The binder covered a largely helical surface of a JAB domain-containing protein from Xanthomonadales, where small and aromatic side chains lay beside short stretches of strand and a rim of charged residues.

Target sequence: MIGQNPLCDGQVLIEGEVLRALGTYRQHKSSDAEAGGLLLGFRRGPHLHVTACTQPFPADKRTRTSFKRTCAGHAEIAYMRWRTSQERMDYLGEWHSHPEAKASPSGIDLREWRKLLRDRRDALFFLIVGIDKHWFGIGMQSRIEPMSMRSADNEPLQAAPSAARDENCSHR

Starting binder, a three-helix minibinder of 66 residues: MSSFLRWFRRLIMLFGPENDEEIADVIEVFIEIIERSSDSDEDDEYRRRALRILRELLEELRRRER

Modelled complex:
């Protein structure tokens, strides 16, 4: 998926593999615990390319409506990715799930995200996994704004010809 | 190496430390991660410098508690 950062001239690209991994944490059942982790990838000028995520660890504190990631596990993945990429792969933000059909940030989410943005000049990308619809946002300094993301998957190359070409398909 | 310290300072905020003790706990976890990391021979100098930086930060936090 790709979207325009409303706070600058940057774009956010998130790989389909990341979205598929996060989609496994949709809280379909009332007993499903909240999940969360880090978003990892590359900063290319004002652009963010999300290529990986961390996933819940047993030591993380999880309830149906809350998630607190612990440093162990998440930090190790972030460090190893950063080191093995010659310091090019960085953390780009965070994700967590909500037990609601259409995800939206809470006042608590916004307050915690503003803490993460303090003393930073670059963007952080925020993603909330909803049952039916995800929420996407971008933060810079003291501002957090929702992002409209368009699916690159709505433009897939068809594996075989169909009876009619979809107007939403990308050219091959 | 200054890129490591800048990266580290920004990363630890993602774990929500509220005071010097919680910051020290995060630093200790990172020290263990870096000590365990299996790197090439060229990365040994990098590890030593990163560990020195983190241990110096830990000592500074301990002094502020006195």
């Amino acid at each position: 998926m790709i979207g325009q950062n409303p706070l600058c001239d940057g774009q956010v690209l998130i790989e389909g593999e990341v979205l598929r991994a996060l989609g496994t944490y949709r809280q379909h059942k009332s007993s499903d615990a909240e999940a969360g982790g880090l978003l990892l990838g590359f900063r290319r000028g004002p652009h963010l390319h999300v290529t990986a995520c961390t996933q819940p660890f047993p030591a993380d504190k999880r309830t149906r409506t809350s998630f607190k990631r612990t440093c162990a596990g998440h930090a190790e993945i972030a460090y190893m990715r950063w080191r093995t990429s010659q310091e090019r792969m960085d953390y780009l933000g965070e994700w967590h799930s909500h037990p609601e059909a259409k995800a939206s940030p809470s006042g608590i989410d916004l307050r915690e995200w503003r803490k993460l943005l303090r003393d930073r000049r670059d963007a952080l990308f925020f993603l909330i996994v909803g049952i039916d619809k995800h929420w996407f946002g971008i933060g810079m300094q003291s501002r957090i704004e929702p992002m409209s993301m368009r699916s690159a998957d709505n433009e897939p190359l068809q594996a075989a010809p169909s009876a009619a070409r979809d107007e939403n398909c990308s050219h091959r | 190496m200054s890129s490591f310290l800048r990266w580290f300072r920004r990363l630890i905020m993602l774990f929500g430390p509220e005071n010097d003790e919680e910051i020290a706990d995060v630093i200790e976890v990172f020290i263990e991660i870096i000590e365990r990391s299996s790197d090439s021979d060229e990365d040994d100098e990098y590890r030593r410098r990163a560990l020195r930086i983190l241990r110096e930060l830990l000592e500074e936090l301990r002094r502020r508690e006195r």

All structures and binding changes described here came from computation, and none was measured in the laboratory. Each mutant was made from, and compared with, the best design up to that point, called the parent sequence.

## Mutant 1: S3T

Binder Ser3, early in helix 1, hydrogen-bonded to target Glu87. In comparison to the parent sequence, the binder carrying S3T showed no change in predicted affinity, and the edit was dropped. Threonine only grazed target Trp82 and Glu87, suggesting that the hydrogen bond had contributed little.

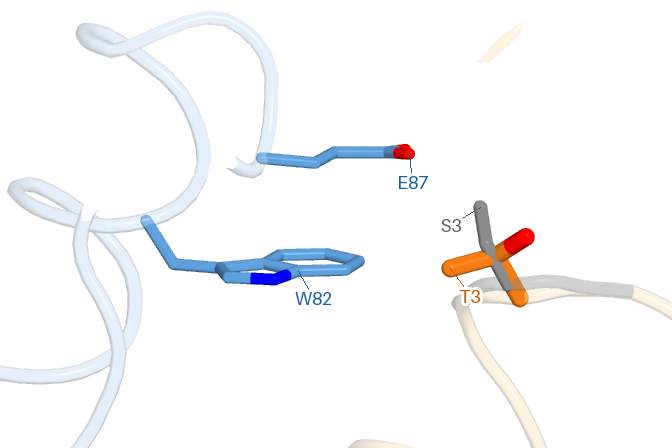
S3T beside target Trp82 and Glu87, with the old side chain gray, the new one orange and target residues blue. Only one of the repeated predictions is pictured each time, with dashes for its possible hydrogen bonds; some don't hold up in repeat predictions, and the text doesn't count them.

## Mutant 2: R10H

Binder Arg10, in helix 1, formed a salt bridge with target Asp122 and a backbone hydrogen bond with Tyr91, and lay against both Tyr91 and the like-charged Arg120. The R10H variant's predicted affinity stayed level with the parent sequence, which was retained. Histidine hydrogen-bonded to target Arg120 and the Asp119 backbone. These bonds, with less charge repulsion, may have offset the lost salt bridge.

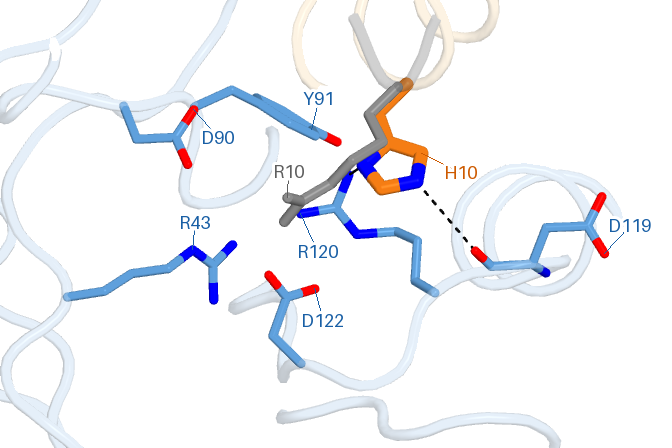
R10H with target Tyr91, Asp119, Arg120 and Asp122.

## Mutant 3: G16Y

Binder Gly16, in the loop after helix 1, merely brushed target Lys68. With G16Y in place, the target was predicted to be engaged better than by the parent sequence, and the edit was carried forward. Tyrosine hydrogen-bonded to target Glu94 and rested against Glu112 and Leu116, although binder Leu11 lost contact with target Ala78. A ring tipped with a hydroxyl probably suited this mixed surface, covering nonpolar atoms while offering a carboxylate a partner.

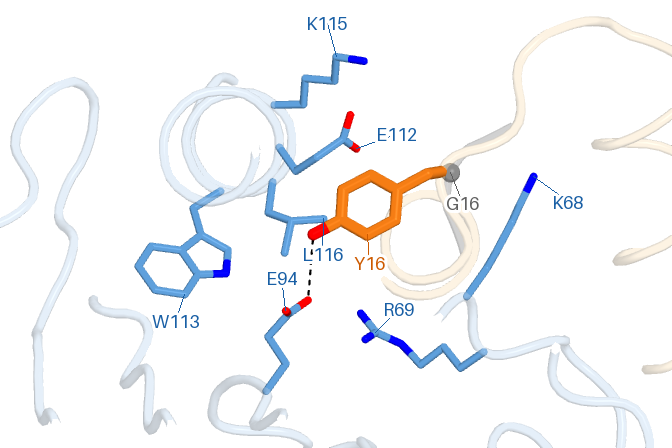
G16Y with target Lys68, Glu94, Glu112 and Leu116.

## Mutant 4: S3R

This edit replaced binder Ser3, the hydrogen-bond partner of target Glu87, with a long, positive side chain. The binder carrying S3R showed no change in modelled affinity, so the parent sequence stood. Arginine formed a salt bridge with target Glu87 and hydrogen-bonded to its backbone. Ion pairs at an exposed edge compete with water, which may explain the lack of benefit.

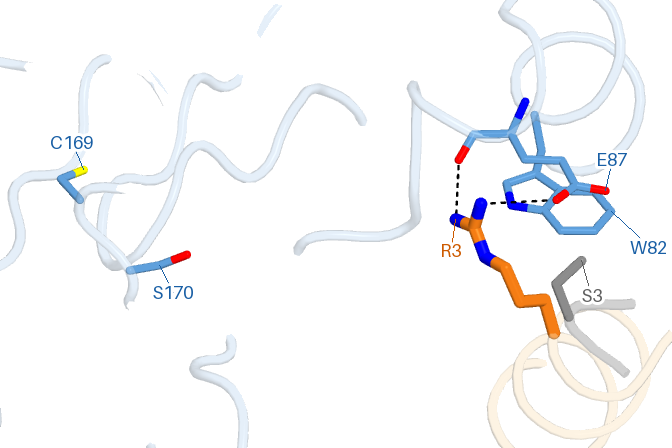
S3R with target Trp82 and Glu87.

## Mutant 5: I34V

Binder Ile34, in helix 2, lay against target Tyr79. The I34V variant's predicted affinity rose above that of the parent sequence, which it replaced. Valine kept the same contact, and binder Trp7 gained one with target Tyr91. The smaller side chain may have let the helices settle differently, but the contacts gave no clear explanation.

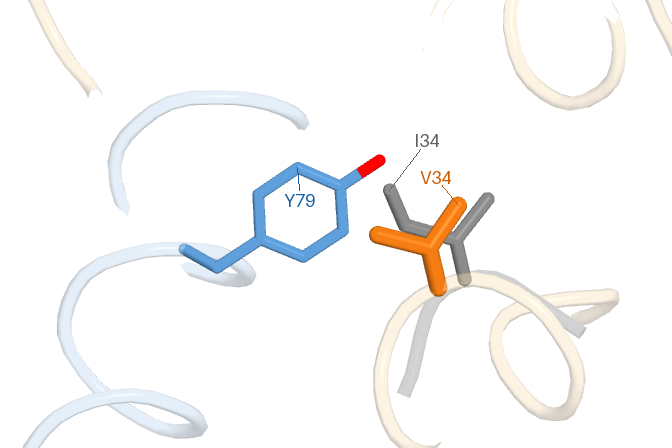
I34V beside target Tyr79.

## Mutant 6: S3R

Binder Ser3, still hydrogen-bonded to target Glu87, was changed to arginine in the parent sequence that now contained Val34. With S3R in place, the target was predicted to be engaged about as well as before, and the edit was not kept. Arginine again formed a salt bridge with target Glu87, apparently worth no more than the serine's bond.

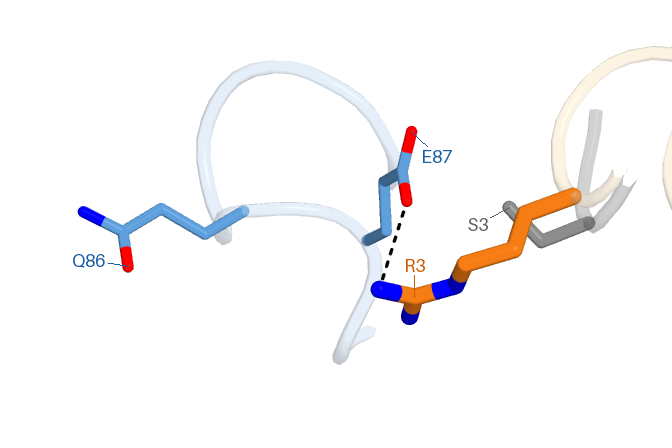
S3R with target Gln86 and Glu87.

## Mutant 7: S3R+L14A+V26I+Y46F

Binder Ser3 hydrogen-bonded to target Glu87, while binder Leu14, late in helix 1, touched target Leu38, Tyr91 and Leu116 and made a backbone hydrogen bond with Arg69. Binder Val26 (helix 2) met target Cys71, and binder Tyr46 (helix 3) met target Arg83. In comparison to the parent sequence, the binder carrying these edits showed a gain in predicted affinity, and all four were carried forward.

Binder Arg3 paired with target Glu87, Ala14 kept only the Arg69 and Tyr91 contacts, Ile26 stayed on Cys71, and Phe46 spread across Tyr79, Trp82 and Arg83. Binder Arg10 gained a salt bridge with target Asp90, while binder Trp7 lost its hydrogen bond to that residue. Broader aromatic contact or a closer fit around the small alanine may have helped. No edit could be credited individually, and S3R alone had been neutral.

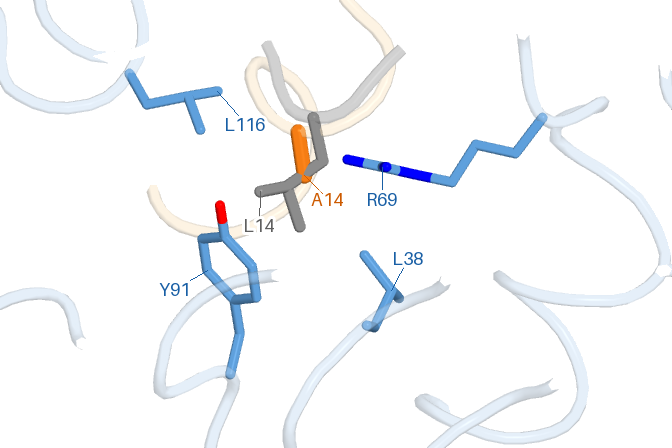
L14A with target Leu38, Arg69, Tyr91 and Leu116.

## Mutant 8: F4L

Binder Phe4, in helix 1, rested against target Trp82. The F4L variant's computed affinity stayed level with the parent sequence, and the edit was set aside. Leucine preserved the contact, and binder Phe8 reached target Tyr79. A nonaromatic hydrophobic side chain therefore seemed sufficient here.

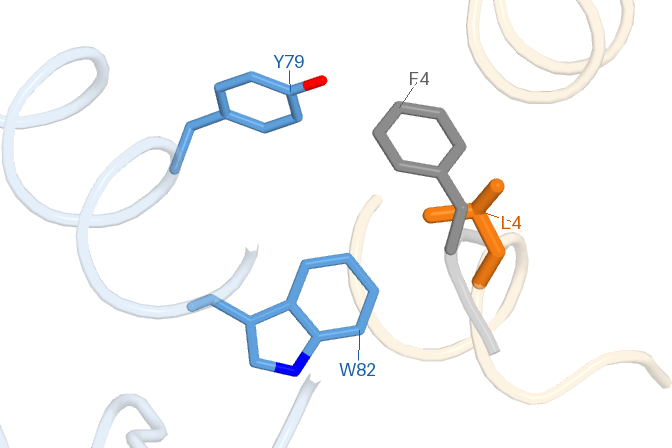
F4L with target Tyr79 and Trp82.

## Mutant 9: R10K

Binder Arg10 now formed a salt bridge with target Asp90 and lay against Arg120, with which it shared a backbone hydrogen bond. With R10K in place, the target was predicted to be engaged as well as by the parent sequence, which was kept. Lysine stayed beside target Arg120 and paired with Asp122 instead. As with histidine, one set of polar contacts appeared to substitute for another.

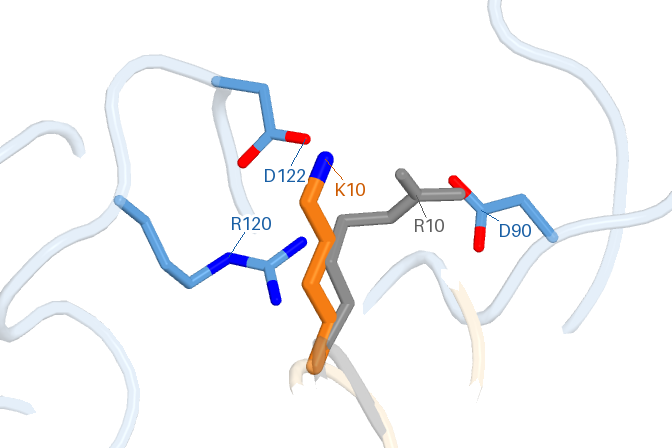
R10K with target Asp90, Arg120 and Asp122.

## Mutant 10: W7L+L11M+Y16E+D43L

In helix 1, binder Trp7 covered target Ala78, Tyr79 and Trp82, and binder Leu11 touched target Ala78 and Tyr91. Binder Tyr16 hydrogen-bonded to target Glu94 and contacted Glu112 and Leu116, while binder Asp43, in helix 3, formed a salt bridge with target Arg83. In comparison to the parent sequence, the binder carrying these edits showed a large loss of predicted affinity, and all were discarded.

Binder Leu7 no longer reached target Ala78, Met11 traded Tyr91 for Leu38, and Leu43 could not form the salt bridge. Binder Glu16 lost the hydrogen bond and placed a negative charge near target Glu112. That repulsion was a plausible cause, given the earlier benefit of tyrosine there, but the four effects could not be separated.

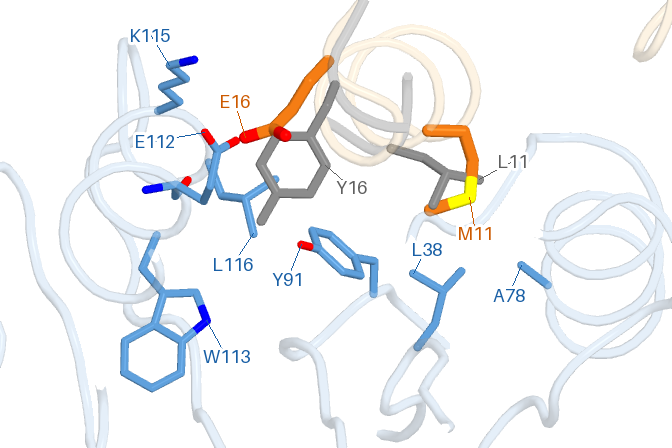
Y16E+L11M with target Leu38, Ala78, Tyr91, Glu112 and Leu116.

## Mutant 11: L11F

Binder Leu11, which touched target Ala78 and Tyr91, was enlarged to phenylalanine. The L11F variant's modelled affinity remained level with the parent sequence, and the edit was not adopted. The ring kept both contacts and added target Leu38 and Ala75. The site evidently had room for more bulk, but filling it brought no predicted advantage.

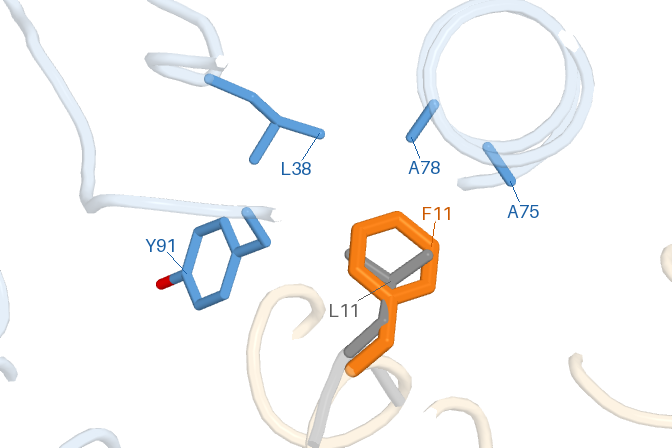
L11F with target Leu38, Ala75, Ala78 and Tyr91.

## Mutant 12: F15Y

Binder Phe15, at the end of helix 1, sat against target Cys71, His74 and Ala75. With F15Y in place, the target was predicted to be engaged worse than by the parent sequence, so phenylalanine stayed. Tyrosine kept those contacts, added target Arg69 and Thr70, and hydrogen-bonded to the Ala75 backbone. The new bond may not have repaid the cost of stripping water from a hydroxyl and fitting it into a snug site.

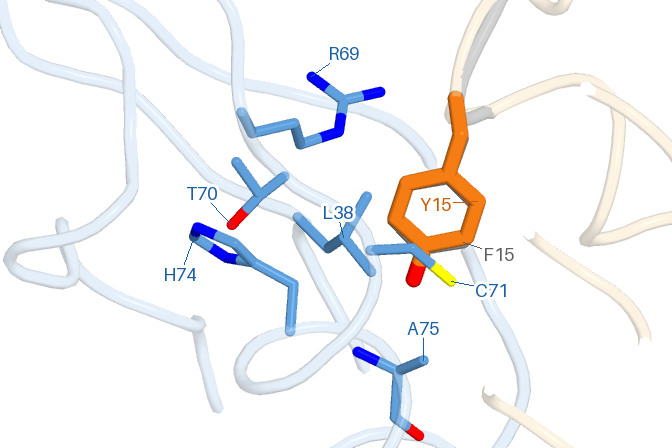
F15Y with target Arg69, Thr70, Cys71, His74 and Ala75.

## Mutant 13: M13P

Binder Met13, late in helix 1, made only glancing contact with target Leu116. In comparison to the parent sequence, the binder carrying M13P showed a gain in predicted affinity and became the new parent. Proline touched target Leu116 just as lightly, while binder Phe4 gained contact with target Tyr79. The contacts did not explain the gain. Proline restricts the backbone and may have reshaped the helix end leading to binder Phe15 and Tyr16.

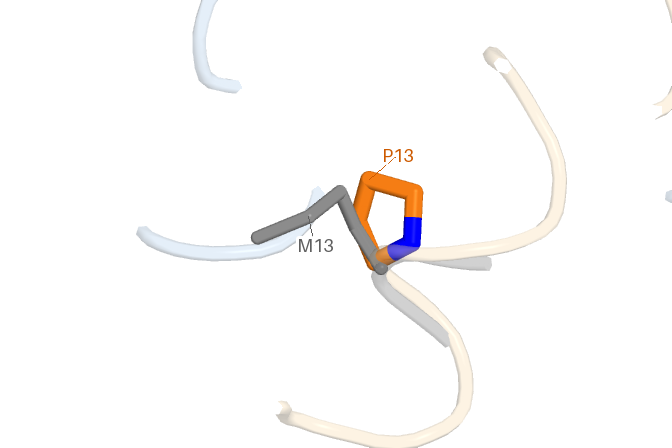
M13P, with no target residue near enough to be drawn.

## Mutant 14: E59A

Binder Glu59, in helix 3, had no persistent contact with the target. The E59A variant's predicted affinity stayed level with the parent sequence, and the edit was dropped. Alanine also lay away from the interface, where losing a charge presumably mattered little.

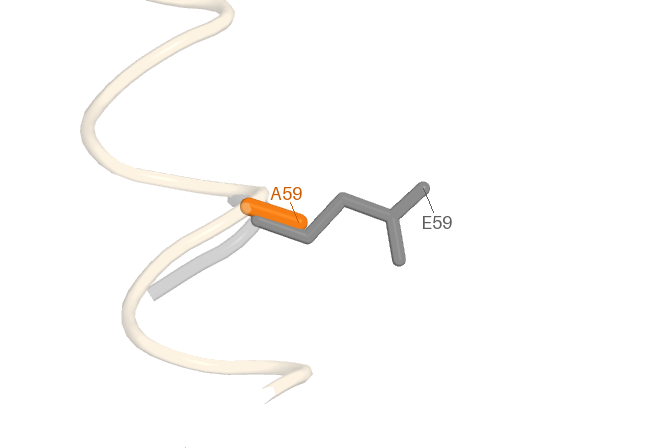
E59A, with no target residue within drawing range.

## Mutant 15: S37A

Binder Ser37, in helix 2, lightly touched target Tyr79. With S37A in place, the modelled binder engaged the target as well as the parent sequence did, and serine was retained. Alanine skimmed target Tyr79 and Met80, probably too loosely for removal of the hydroxyl to matter.

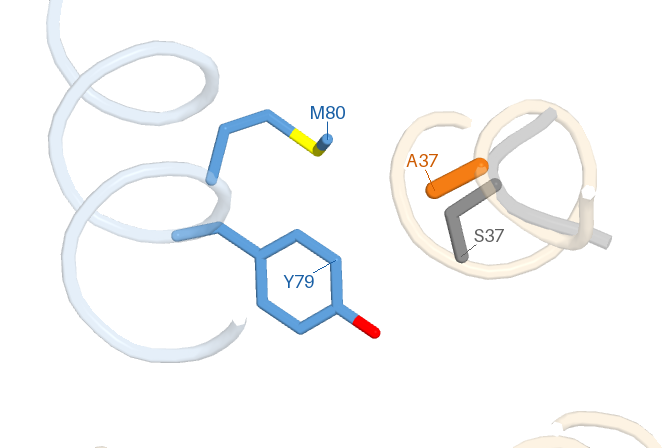
S37A with target Tyr79 and Met80.

## Mutant 16: L57Y

Binder Leu57, in helix 3, made no lasting contact with the target. The binder carrying L57Y showed no change in computed affinity relative to the parent sequence, which was kept. Tyrosine also failed to reach the target, the likely reason it had no effect.

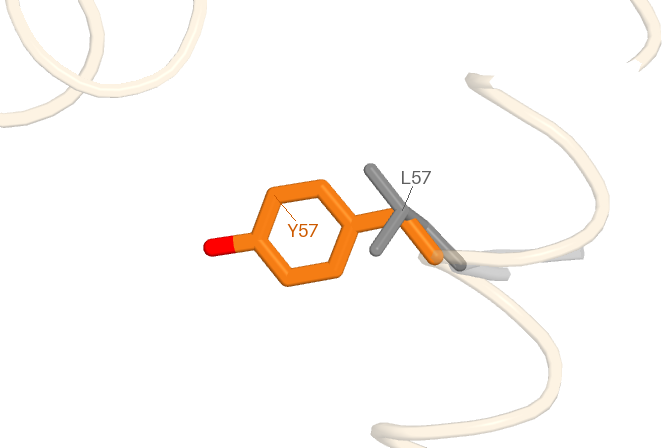
L57Y, with no target residue close enough to show.

## Mutant 17: L11T

Binder Leu11 by now leaned only on target Tyr91. The L11T variant's predicted affinity held level with the parent sequence, and the edit was not taken up. Threonine scarcely reached target Tyr91. Since both larger and smaller side chains were tolerated, this position seemed to bear little of the interface.

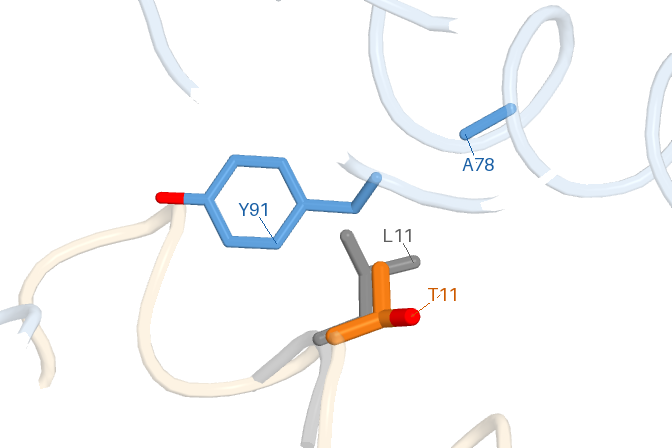
L11T with target Ala78 and Tyr91.

## Mutant 18: F46K

Binder Phe46, in helix 3, lay across target Tyr79, Trp82 and Arg83. With F46K in place, the target was predicted to be engaged as well as by the parent sequence, which remained unchanged. Lysine gave up those contacts and only brushed target Glu87. The ring thus appeared dispensable, weakening the idea that it had driven the gain in mutant 7.

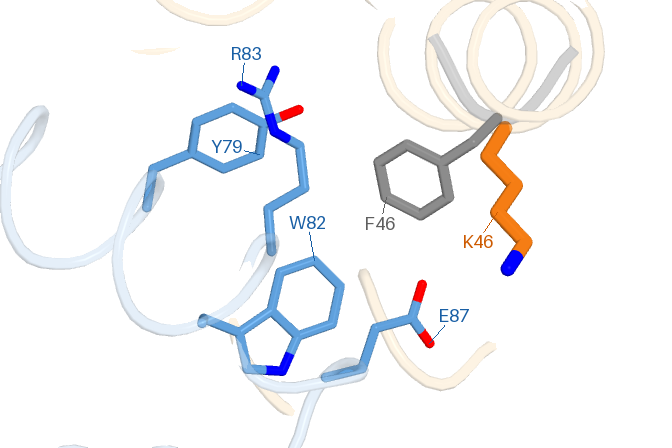
F46K with target Tyr79, Trp82, Arg83 and Glu87.

## The resulting design

The best design was mutant 13, which carried S3R+M13P+L14A+G16Y+V26I+I34V+Y46F. Its interface was modelled with confidence, and it was predicted to bind far better than the starting binder.

Final sequence: MSRFLRWFRRLIPAFYPENDEEIADIIEVFIEIVERSSDSDEDDEFRRRALRILRELLEELRRRER

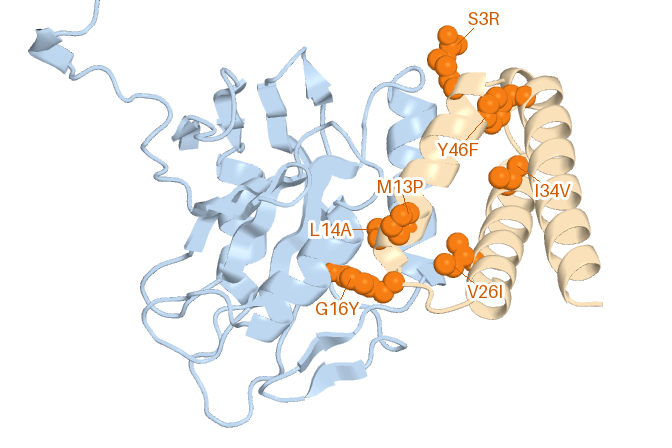
The final complex, with the target pale blue, the binder pale orange and side chains that differ from the start as orange spheres.

The predictions favored a hydrophobic face covering the target helix from Cys71 to Arg83. Binder Phe4 and Trp7 met target Tyr79 and Trp82, with leucine also acceptable at position 4, while binder Ile26, Val29, Phe30, Ile33 and Val34 ran from target Cys71 to Tyr79. The clearest preferences were at three binder positions: phenylalanine over tyrosine at 15, against target His74 and Ala75; tyrosine over glycine at 16, reaching target Glu94, Glu112 and Leu116; and valine over isoleucine at 34. Proline at binder position 13 was also favored, for unclear reasons.

At the rim, binder Arg36 and Asp43 paired with target Glu76 and Arg83, though neither was tested alone. Binder positions 3, 10, 11, 37 and 46 tolerated the single edits tried, as did the remote 57 and 59, and extra contacts did not by themselves improve predicted binding. The predictions argued against a hydroxyl on the ring at binder position 15, and against the combined edits that shrank binder Trp7, removed the salt bridge to target Arg83 and set an acid beside target Glu112.